Design review: a helical minibinder for a Microbacteriaceae DNA methylase

This site on a DNA methylase from Microbacteriaceae is mostly polar, a stretch of helices and loops where serines, glycines and charged groups surround a few ring-bearing side chains. A binder must displace water from that surface and make up for the hydrogen bonds lost with it. The starting design is a 66-residue minibinder that faces the site with two helices.

Target sequence, possibly a single domain of the enzyme: MASVTHASDLGIDLVEGKPQQLYRWFLASLLFGRPIQQEIAVKTYHALIDHGLTSPKHFAEHSHEGLRAILDEGGYGRFDHQMTDAMHEAMATIDREYGSVSHLVSSAADRAEVQRRLEALTGVGPKVVEIFLRDVPAELLP

Starting design: SERLRRAVEELKEAFIKIIVALEEIVMVLEEEGREEEAKRWMKIKFKATKRANEIMRKAEEEVAKQ

This is the structural model for those sequences.
């Protein structure tokens, strides 16, 4: 059984639906939804934030190699190219179609629509969505 | 018509810009330690999102009548 981290374990507080907090939890969920050690996922999450990847639009400011190097710093070695490609595309889609993770969630008609939107993103499968939605307060879903 | 579809797409894009700008206002206020003001703007953002959702549903309905 894979270990599942909650948003509070990373100091992420989703109660008020703050845009930055929802983004951070989505970013973390991408990492925890992969078959990697929790320690590596946590390190990689912090490396991404520390390098200024604090919103979907900031991913366009990093080259493929630049982002890959950040993943490698976190210990994400074997899948760093695939993860780089998936992250670039998923974040570009969020930025283009919704503007932010917060808006992706808040503009959906219901939880099922949030799930459908997330699953349409490159590299975002059912596990990532399950991790993400588990901690999103029901009050933030219409 | 194609013109109606394009206008509705432009409307959607405009709402995205509005909501993201409201989110930016919230984030800046939070960074400045102005938490009560940030909470008020969060409420404004949520109300704007709900209204935009209603408008977009009606607009998309209009496109679908074709």
């Amino acid at each position: 059984m894979a270990s599942v981290t909650h948003a509070s374990d990373l100091g992420i507080d989703l109660v008020e639906g703050k845009p930055q907090q929802l983004y951070r939890w989505f970013l973390a969920s991408l990492l925890f939804g992969r078959p990697i050690q929790q320690e590596i996922a946590v390190k990689t999450y912090h490396a991404l934030i520390d390098h200024g990847l604090t919103s979907p639009k900031h991913f366009a400011e990093h080259s493929h190699e630049g982002l890959r190097a950040i993943l490698d710093e976190g210990g994400y070695g074997r899948f760093d190219h695939q993860m780089t490609d998936a992250m670039h595309e998923a974040m570009a889609t969020i930025d283009r179609e919704y503007g932010s993770v917060s808006h992706l969630v808040s503009s959906a008609a219901d939880r099922a629509e949030v799930q459908r939107r997330l699953e349409a993103l490159t590299g975002v499968g059912p596990k990532v969505v399950e991790i993400f939605l588990r901690d999103v307060p029901a009050e933030l879903l219409p | 018509s194609e013109r109606l579809r394009r206008a509705v797409e432009e409307l959607k894009e405009a709402f995205i810009k509005i909501i993201v700008a409201l989110e930016e206002i919230v984030m800046v206020l939070e960074e400045e330690g102005r938490e009560e003001e940030a909470k008020r703007w969060m409420k404004i953002k949520f109300k704007a999102t709900k209204r935009a959702n209603e408008i977009m549903r009606k607009a998309e309905e209009e496109v679908a009548k074709q």

All structures here are computed rather than measured, as is every judgment that a mutation strengthens, weakens or preserves binding. Mutations are always in the binder, and each variant is compared with its parent, the best design up to that point.

1. The Met27Ile/Glu61Ala form of the binder is predicted to grip the target more tightly. On the first helix, Met27 only grazes the target's Pro19 and Gln20, whereas Ile27 settles against Gln20. A branched, less flexible side chain may make a steadier surface there. Position 61, on the second helix, has no lasting target contact before or after, though an effect of alanine on helix stability cannot be excluded. Both mutations are carried forward.

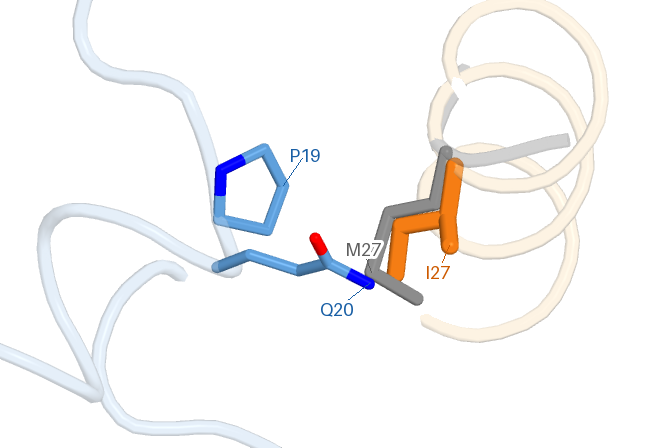
Met27Ile beside the target's Pro19 and Gln20, with the old side chain gray, the new one orange and target residues blue. Each close-up shows one of several predicted models, with close polar atoms joined by dashes; the text follows the consensus of the predictions, so the two can differ.

2. From what the model says, Ile19Gln/Thr49Asn likely enhances binding. Gln19 lies against the target's His103, as isoleucine did. On the second helix, Thr49 simply rests on the target's Ser106, while Asn49 keeps that contact and adds hydrogen bonds to His103 and to the side chain and backbone of Ser106. An amide both donates and accepts, which plausibly suits this polar patch, although neither mutation is tested alone. Elsewhere, binder Glu23 loses its hydrogen bond to target Ser102, and binder Lys39 its salt bridge to target Glu16. This variant becomes the parent.

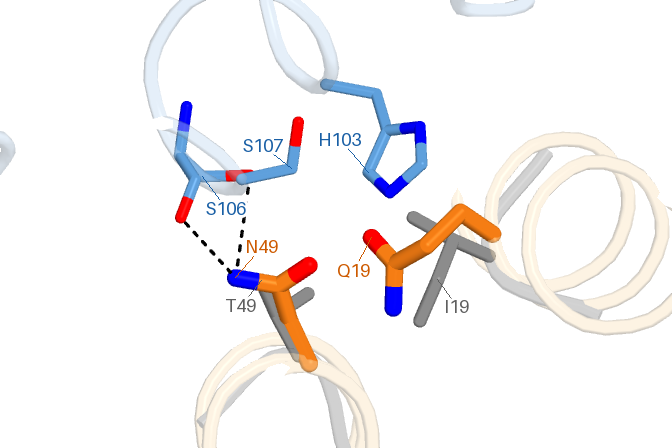
Thr49Asn and Ile19Gln with the target's His103, Ser106 and Ser107.

3. With Ile16Val/Glu30Gly in place, predicted binding falls sharply. In the parent, Ile16 leans on the target's Tyr98, and Glu30 lies along the target's Lys18 and forms a salt bridge with it. The variant cannot be placed reliably, so its own contacts are unknown. Valine shortens the reach toward the ring, while glycine removes the charge and tends to loosen a helix; either could be responsible. The parent stays.

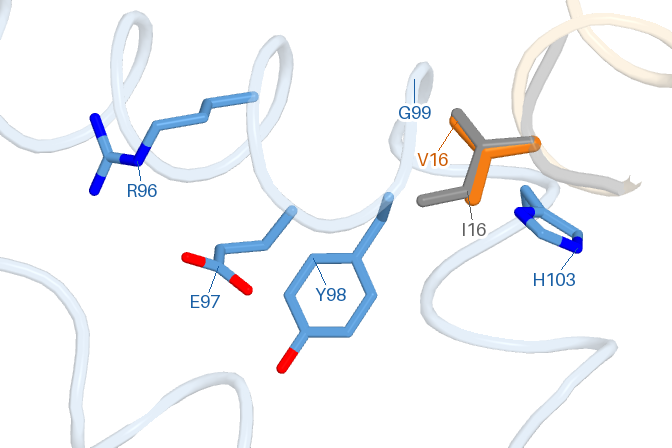
Ile16Val near the target's Glu97, Tyr98 and Gly99.

4. The Ile16Arg/Glu35Tyr variant looks, in the model, like a much worse binder than the parent. It has no dependable docked position and is dropped. Arginine puts a long, charged group where isoleucine meets the target's Tyr98, and tyrosine cannot reproduce the salt bridge from Glu35, on the second helix, to the target's Lys18. As in variant 3, both ends of the interface change together.

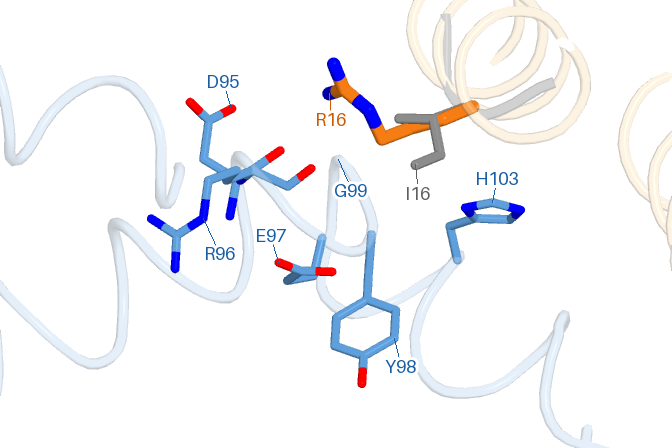
Ile16Arg, laid onto the parent's pose, near the target's Arg96, Glu97 and Tyr98.

5. The Gln19Ile/Glu23Asp/Ile27Met form is expected to grip the target far less tightly. Its placement is uncertain, and it is discarded. Two of these mutations restore starting residues that were compatible with docking, so suspicion falls on Asp23. In the parent, Glu23 covers the target's Pro19 and hydrogen-bonds to Ser100 in a target loop. Aspartate keeps the charge but may be too short to do both.

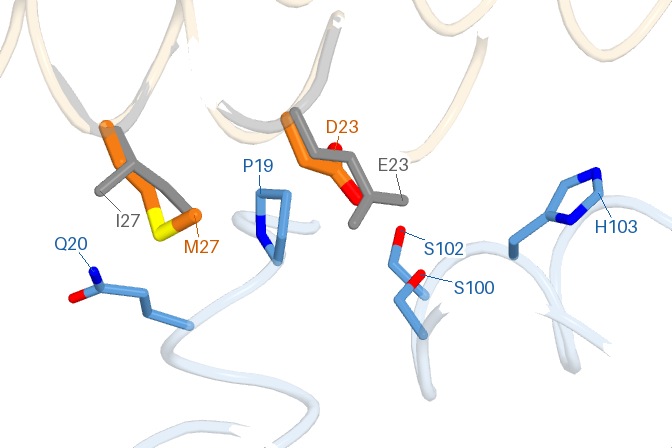
Glu23Asp and Ile27Met, laid onto the parent's pose, with the target's Pro19, Gln20 and Ser100.

6. According to the model, Phe15Trp/Ile27Val likely diminishes binding severely. Phe15 only brushes the target's His103, so a larger ring might crowd that residue or disturb the binder's own fold. Valine may fall short of the target's Gln20, which Ile27 reaches. With no trustworthy complex, these explanations remain guesses, and neither mutation is kept.

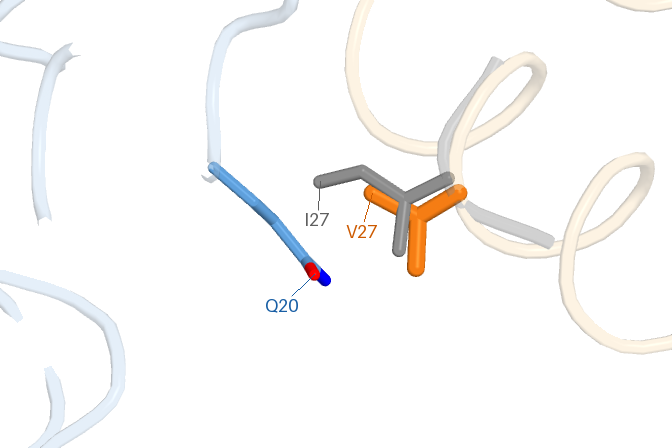
Ile27Val, laid onto the parent's pose, beside the target's Gln20.

7. With Glu23Val/Ile27Phe/Lys39Glu in place, computed binding drops steeply. No convincing arrangement emerges, and the parent is retained. Valine cannot supply the hydrogen bond from Glu23 to the target's Ser100, and phenylalanine brings a bulky ring to the target's Gln20. On the second helix, Glu39 sets a negative charge near the target's Glu16, which Lys39 had skimmed. Any of these could contribute.

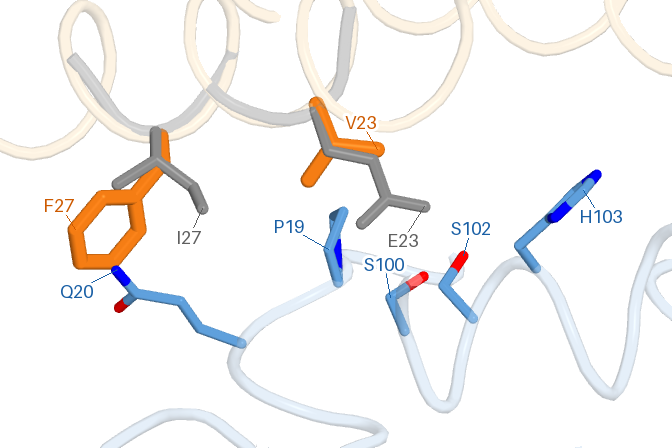
Glu23Val and Ile27Phe, laid onto the parent's pose, with the target's Pro19, Gln20 and Ser100.

8. The Gln19Ile/Glu35Gln/Lys45Arg variant looks like a far better binder than the parent in the prediction. On the second helix, Lys45 hydrogen-bonds to the target's Ser102, whereas Arg45 bonds to both Ser102 and Ser106. The broad guanidinium group seems well suited to spanning serines one helical turn apart. Ile19 keeps the contact with the target's His103, now through a nonpolar surface. Gln35 gives up the salt bridge to the target's Lys18 and hardly meets it, and binder Asn53 no longer rests on target Ser107, so neither contact appears essential. The credit cannot be divided, and all three mutations pass into the new parent.

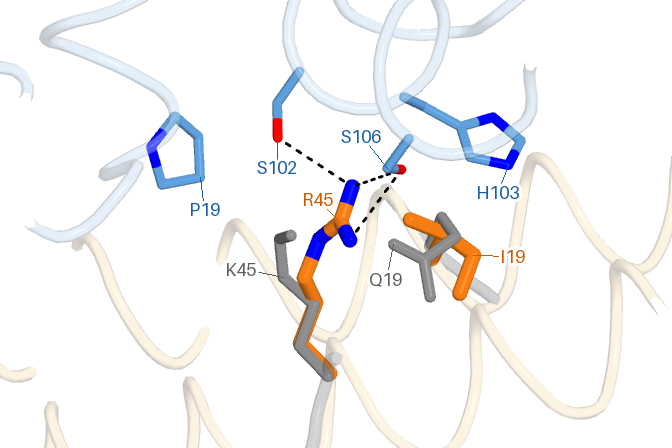
Lys45Arg and Gln19Ile with the target's Ser102, His103 and Ser106.

9. The Ile19Ser/Lys39Asn form is predicted to hold the target much less tightly. The model finds no secure placement, and the parent stands. Isoleucine and glutamine at position 19 both reach the target's His103, so serine's small size is a likelier problem than its polarity. Asn39 also removes a positive charge near the target's Glu16, although that contact is marginal in the parent.

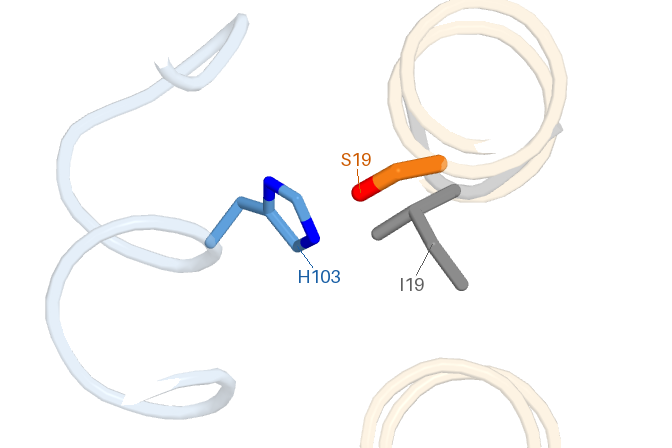
Ile19Ser beside the target's His103.

10. By the model's account, Ile16Tyr/Lys39Tyr likely weakens binding greatly. The docking is unresolved and the variant is set aside. Tyr16 would have to fit a large ring where isoleucine meets the target's Tyr98, and Tyr39 takes away the charge near the target's Glu16. Smaller, charged and aromatic replacements for Ile16 have all fared badly, which suggests a snug fit, but each came with another mutation.

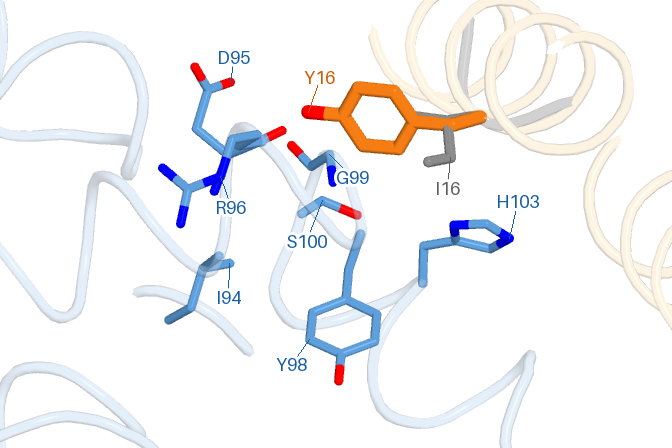
Ile16Tyr, laid onto the parent's pose, near the target's Tyr98, Gly99 and His103.

11. With Glu23Met/Ile27Leu/Asn53Thr in place, expected binding falls a long way. The complex is poorly defined, and nothing is kept. In this parent, Glu23 hydrogen-bonds to both Ser100 and Ser102 of the target; methionine has comparable length but is a poor partner for hydroxyls. Leucine moves the branch point facing the target's Gln20, and threonine may not reach the backbone of target Ser106 as Asn53 does.

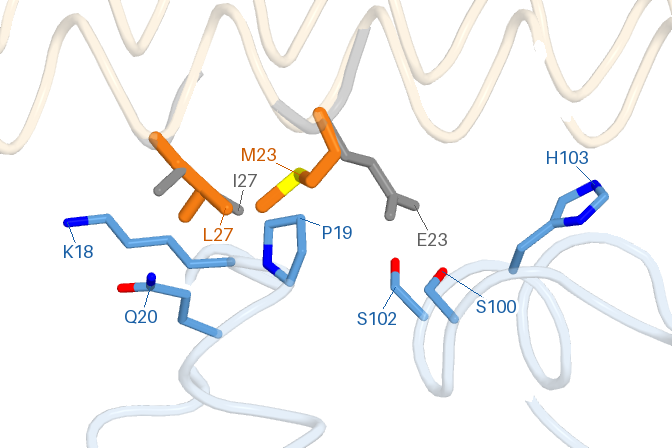
Glu23Met and Ile27Leu, laid onto the parent's pose, with the target's Gln20, Ser100 and Ser102.

12. The Ile27Met/Arg45Trp variant is modelled as a far worse binder than the parent. Met27 still lies against the target's Gln20. Trp45 presses on the target's Ser102 and Leu140 but loses arginine's hydrogen bonds, and binder Asn49 loses its bonds to target His103 and the Ser106 backbone, along with its close fit to Ser106. New contacts appear from binder Phe46 to target Leu140 and from binder Asn53 to target Ser107, and binder Lys39 forms a salt bridge with target Glu16. These apparently cannot repay the damage to the polar network, and the parent is unchanged.

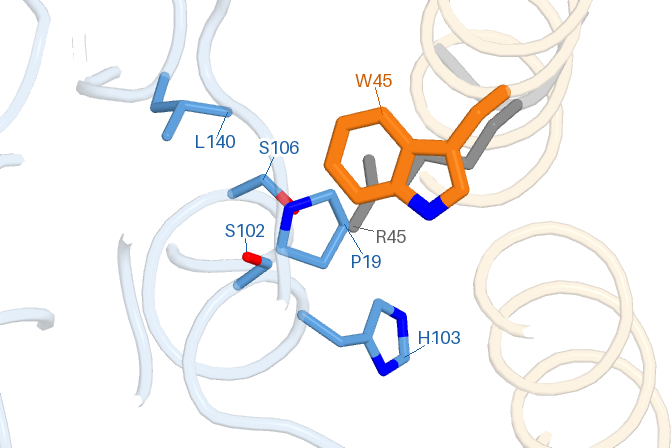
Arg45Trp with the target's Ser102, Ser106 and Leu140.

13. The Arg45Tyr/Phe46His form is computed to grip the target far more weakly. Tyr45 keeps a hydrogen bond to the target's Ser102 and leans on Pro19, but gives up Ser106. Phe46 had only glancing contact with the target's Glu16, Gly17 and Leu140, and His46 retains just the first. Binder Asn49 suffers the same losses as in variant 12, while binder Asn53 again meets target Ser107. The repetition suggests that an aromatic ring at position 45 unsettles the hydrogen bonds a turn away. The variant is dropped.

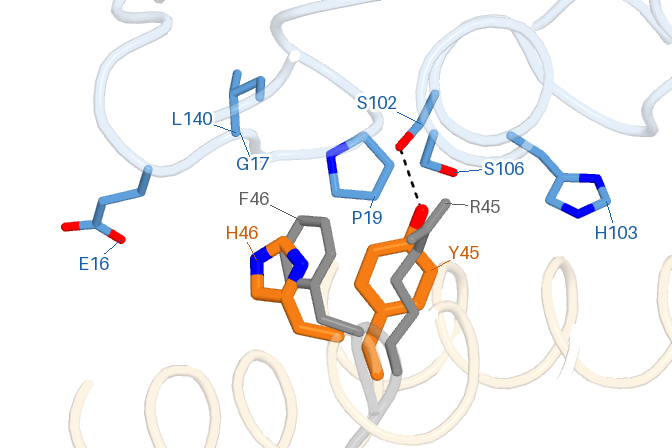
Arg45Tyr and Phe46His with the target's Glu16, Pro19, Ser102 and Ser106.

14. The model indicates that Glu23Trp/Asn49His/Asn53Ser likely cuts binding heavily. It gives no credible binding geometry, so the parent remains. Tryptophan replaces the carboxylate that engages the target's Ser100 and Ser102. Histidine changes the shape of the group bridging the target's His103 and Ser106, and serine shortens the reach to the Ser106 backbone. With so many hydrogen bonds at stake, no single cause stands out.

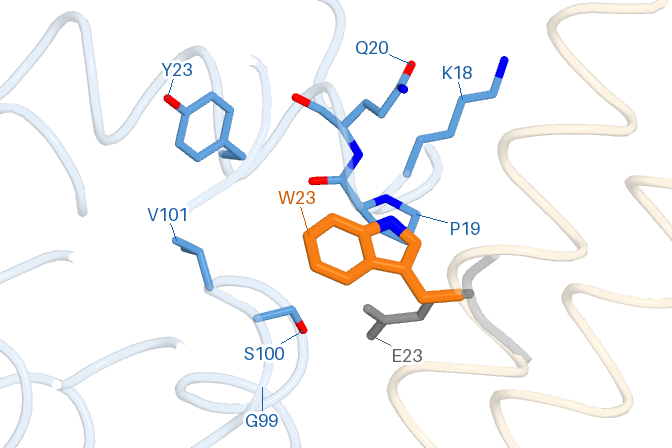
Glu23Trp, laid onto the parent's pose, near the target's Pro19, Gly99 and Ser100.

15. With Lys12Arg/Glu23Gln in place, predicted binding drops markedly. Both mutations are conservative, yet the variant has no well-supported position and is not kept. Lys12 makes only slight contact with the target's Glu97, and arginine preserves its charge. Glutamine matches Glu23 in length but is neutral, hinting that the target's Ser100 and Ser102 prefer a charged acceptor, though Arg12 may share the blame.

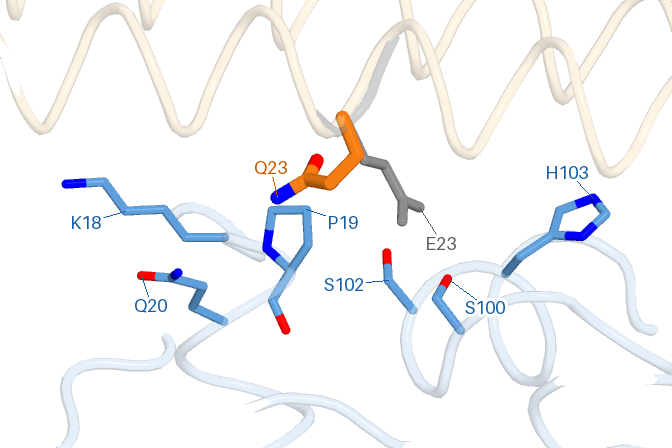
Glu23Gln, laid onto the parent's pose, with the target's Pro19, Ser100 and Ser102.

16. The Val20Ile/Phe46Met/Asn49Trp variant looks, by computation, like a much poorer binder than the parent. Its docking is too uncertain to read, and it is discarded. Val20 sits against the target's Gly99, where an extra carbon may not fit, and Met46 alters a peripheral contact near the target's Leu140. Tryptophan is probably too bulky to take over the bonds from Asn49 to the target's His103 and Ser106.

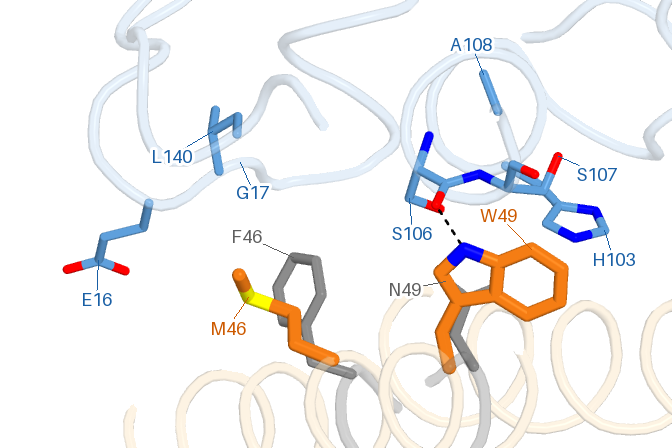
Asn49Trp and Phe46Met, laid onto the parent's pose, with the target's His103, Ser106 and Leu140.

The best design overall is variant 8, which differs from the start by Met27Ile/Glu35Gln/Lys45Arg/Thr49Asn/Glu61Ala. It is predicted to bind far better than the starting design, and its interface is modelled with confidence.

Final design: SERLRRAVEELKEAFIKIIVALEEIVIVLEEEGRQEEAKRWMKIRFKANKRANEIMRKAEAEVAKQ

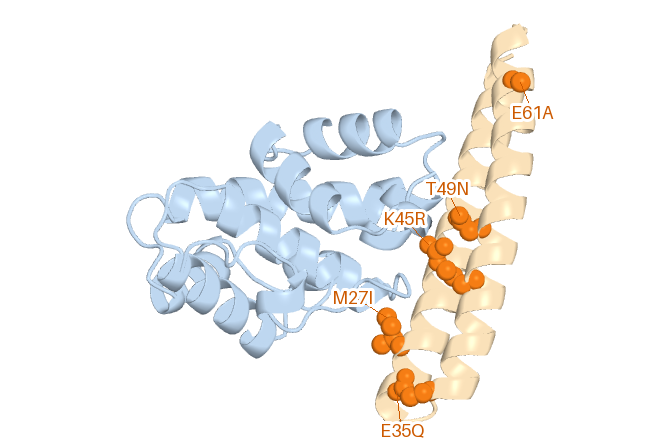
The whole final complex, with the target pale blue, the binder pale orange and side chains that differ from the start as orange spheres.

For this target, the predictions favor a hydrogen-bonded center bordered by modest aliphatic side chains. In the center, the binder presents a full-length carboxylate at Glu23 to the target's Ser100 and Ser102, a guanidinium at Arg45 to Ser102 and Ser106, an amide at Asn49 to His103 and Ser106, and another at Asn53 to the Ser106 backbone. Around these, binder Ile16 meets target Tyr98, Ile19 meets His103, Val20 meets Gly99, Ile27 meets Gln20 and Met42 meets Pro19. Binder Glu30 supplies the salt bridge to target Lys18, while the one from position 35 appears dispensable.

The predictions disfavor shortening or neutralizing binder Glu23, replacing Ile16, putting a very small residue at position 19, and placing aromatic rings at positions 23, 27, 45 or 49. Every variant carried several mutations, so these preferences are inferences from combinations. Where the two pull against each other, the modelled complexes favor keeping the hydrogen bonds to the target's serines and His103 over adding nonpolar bulk.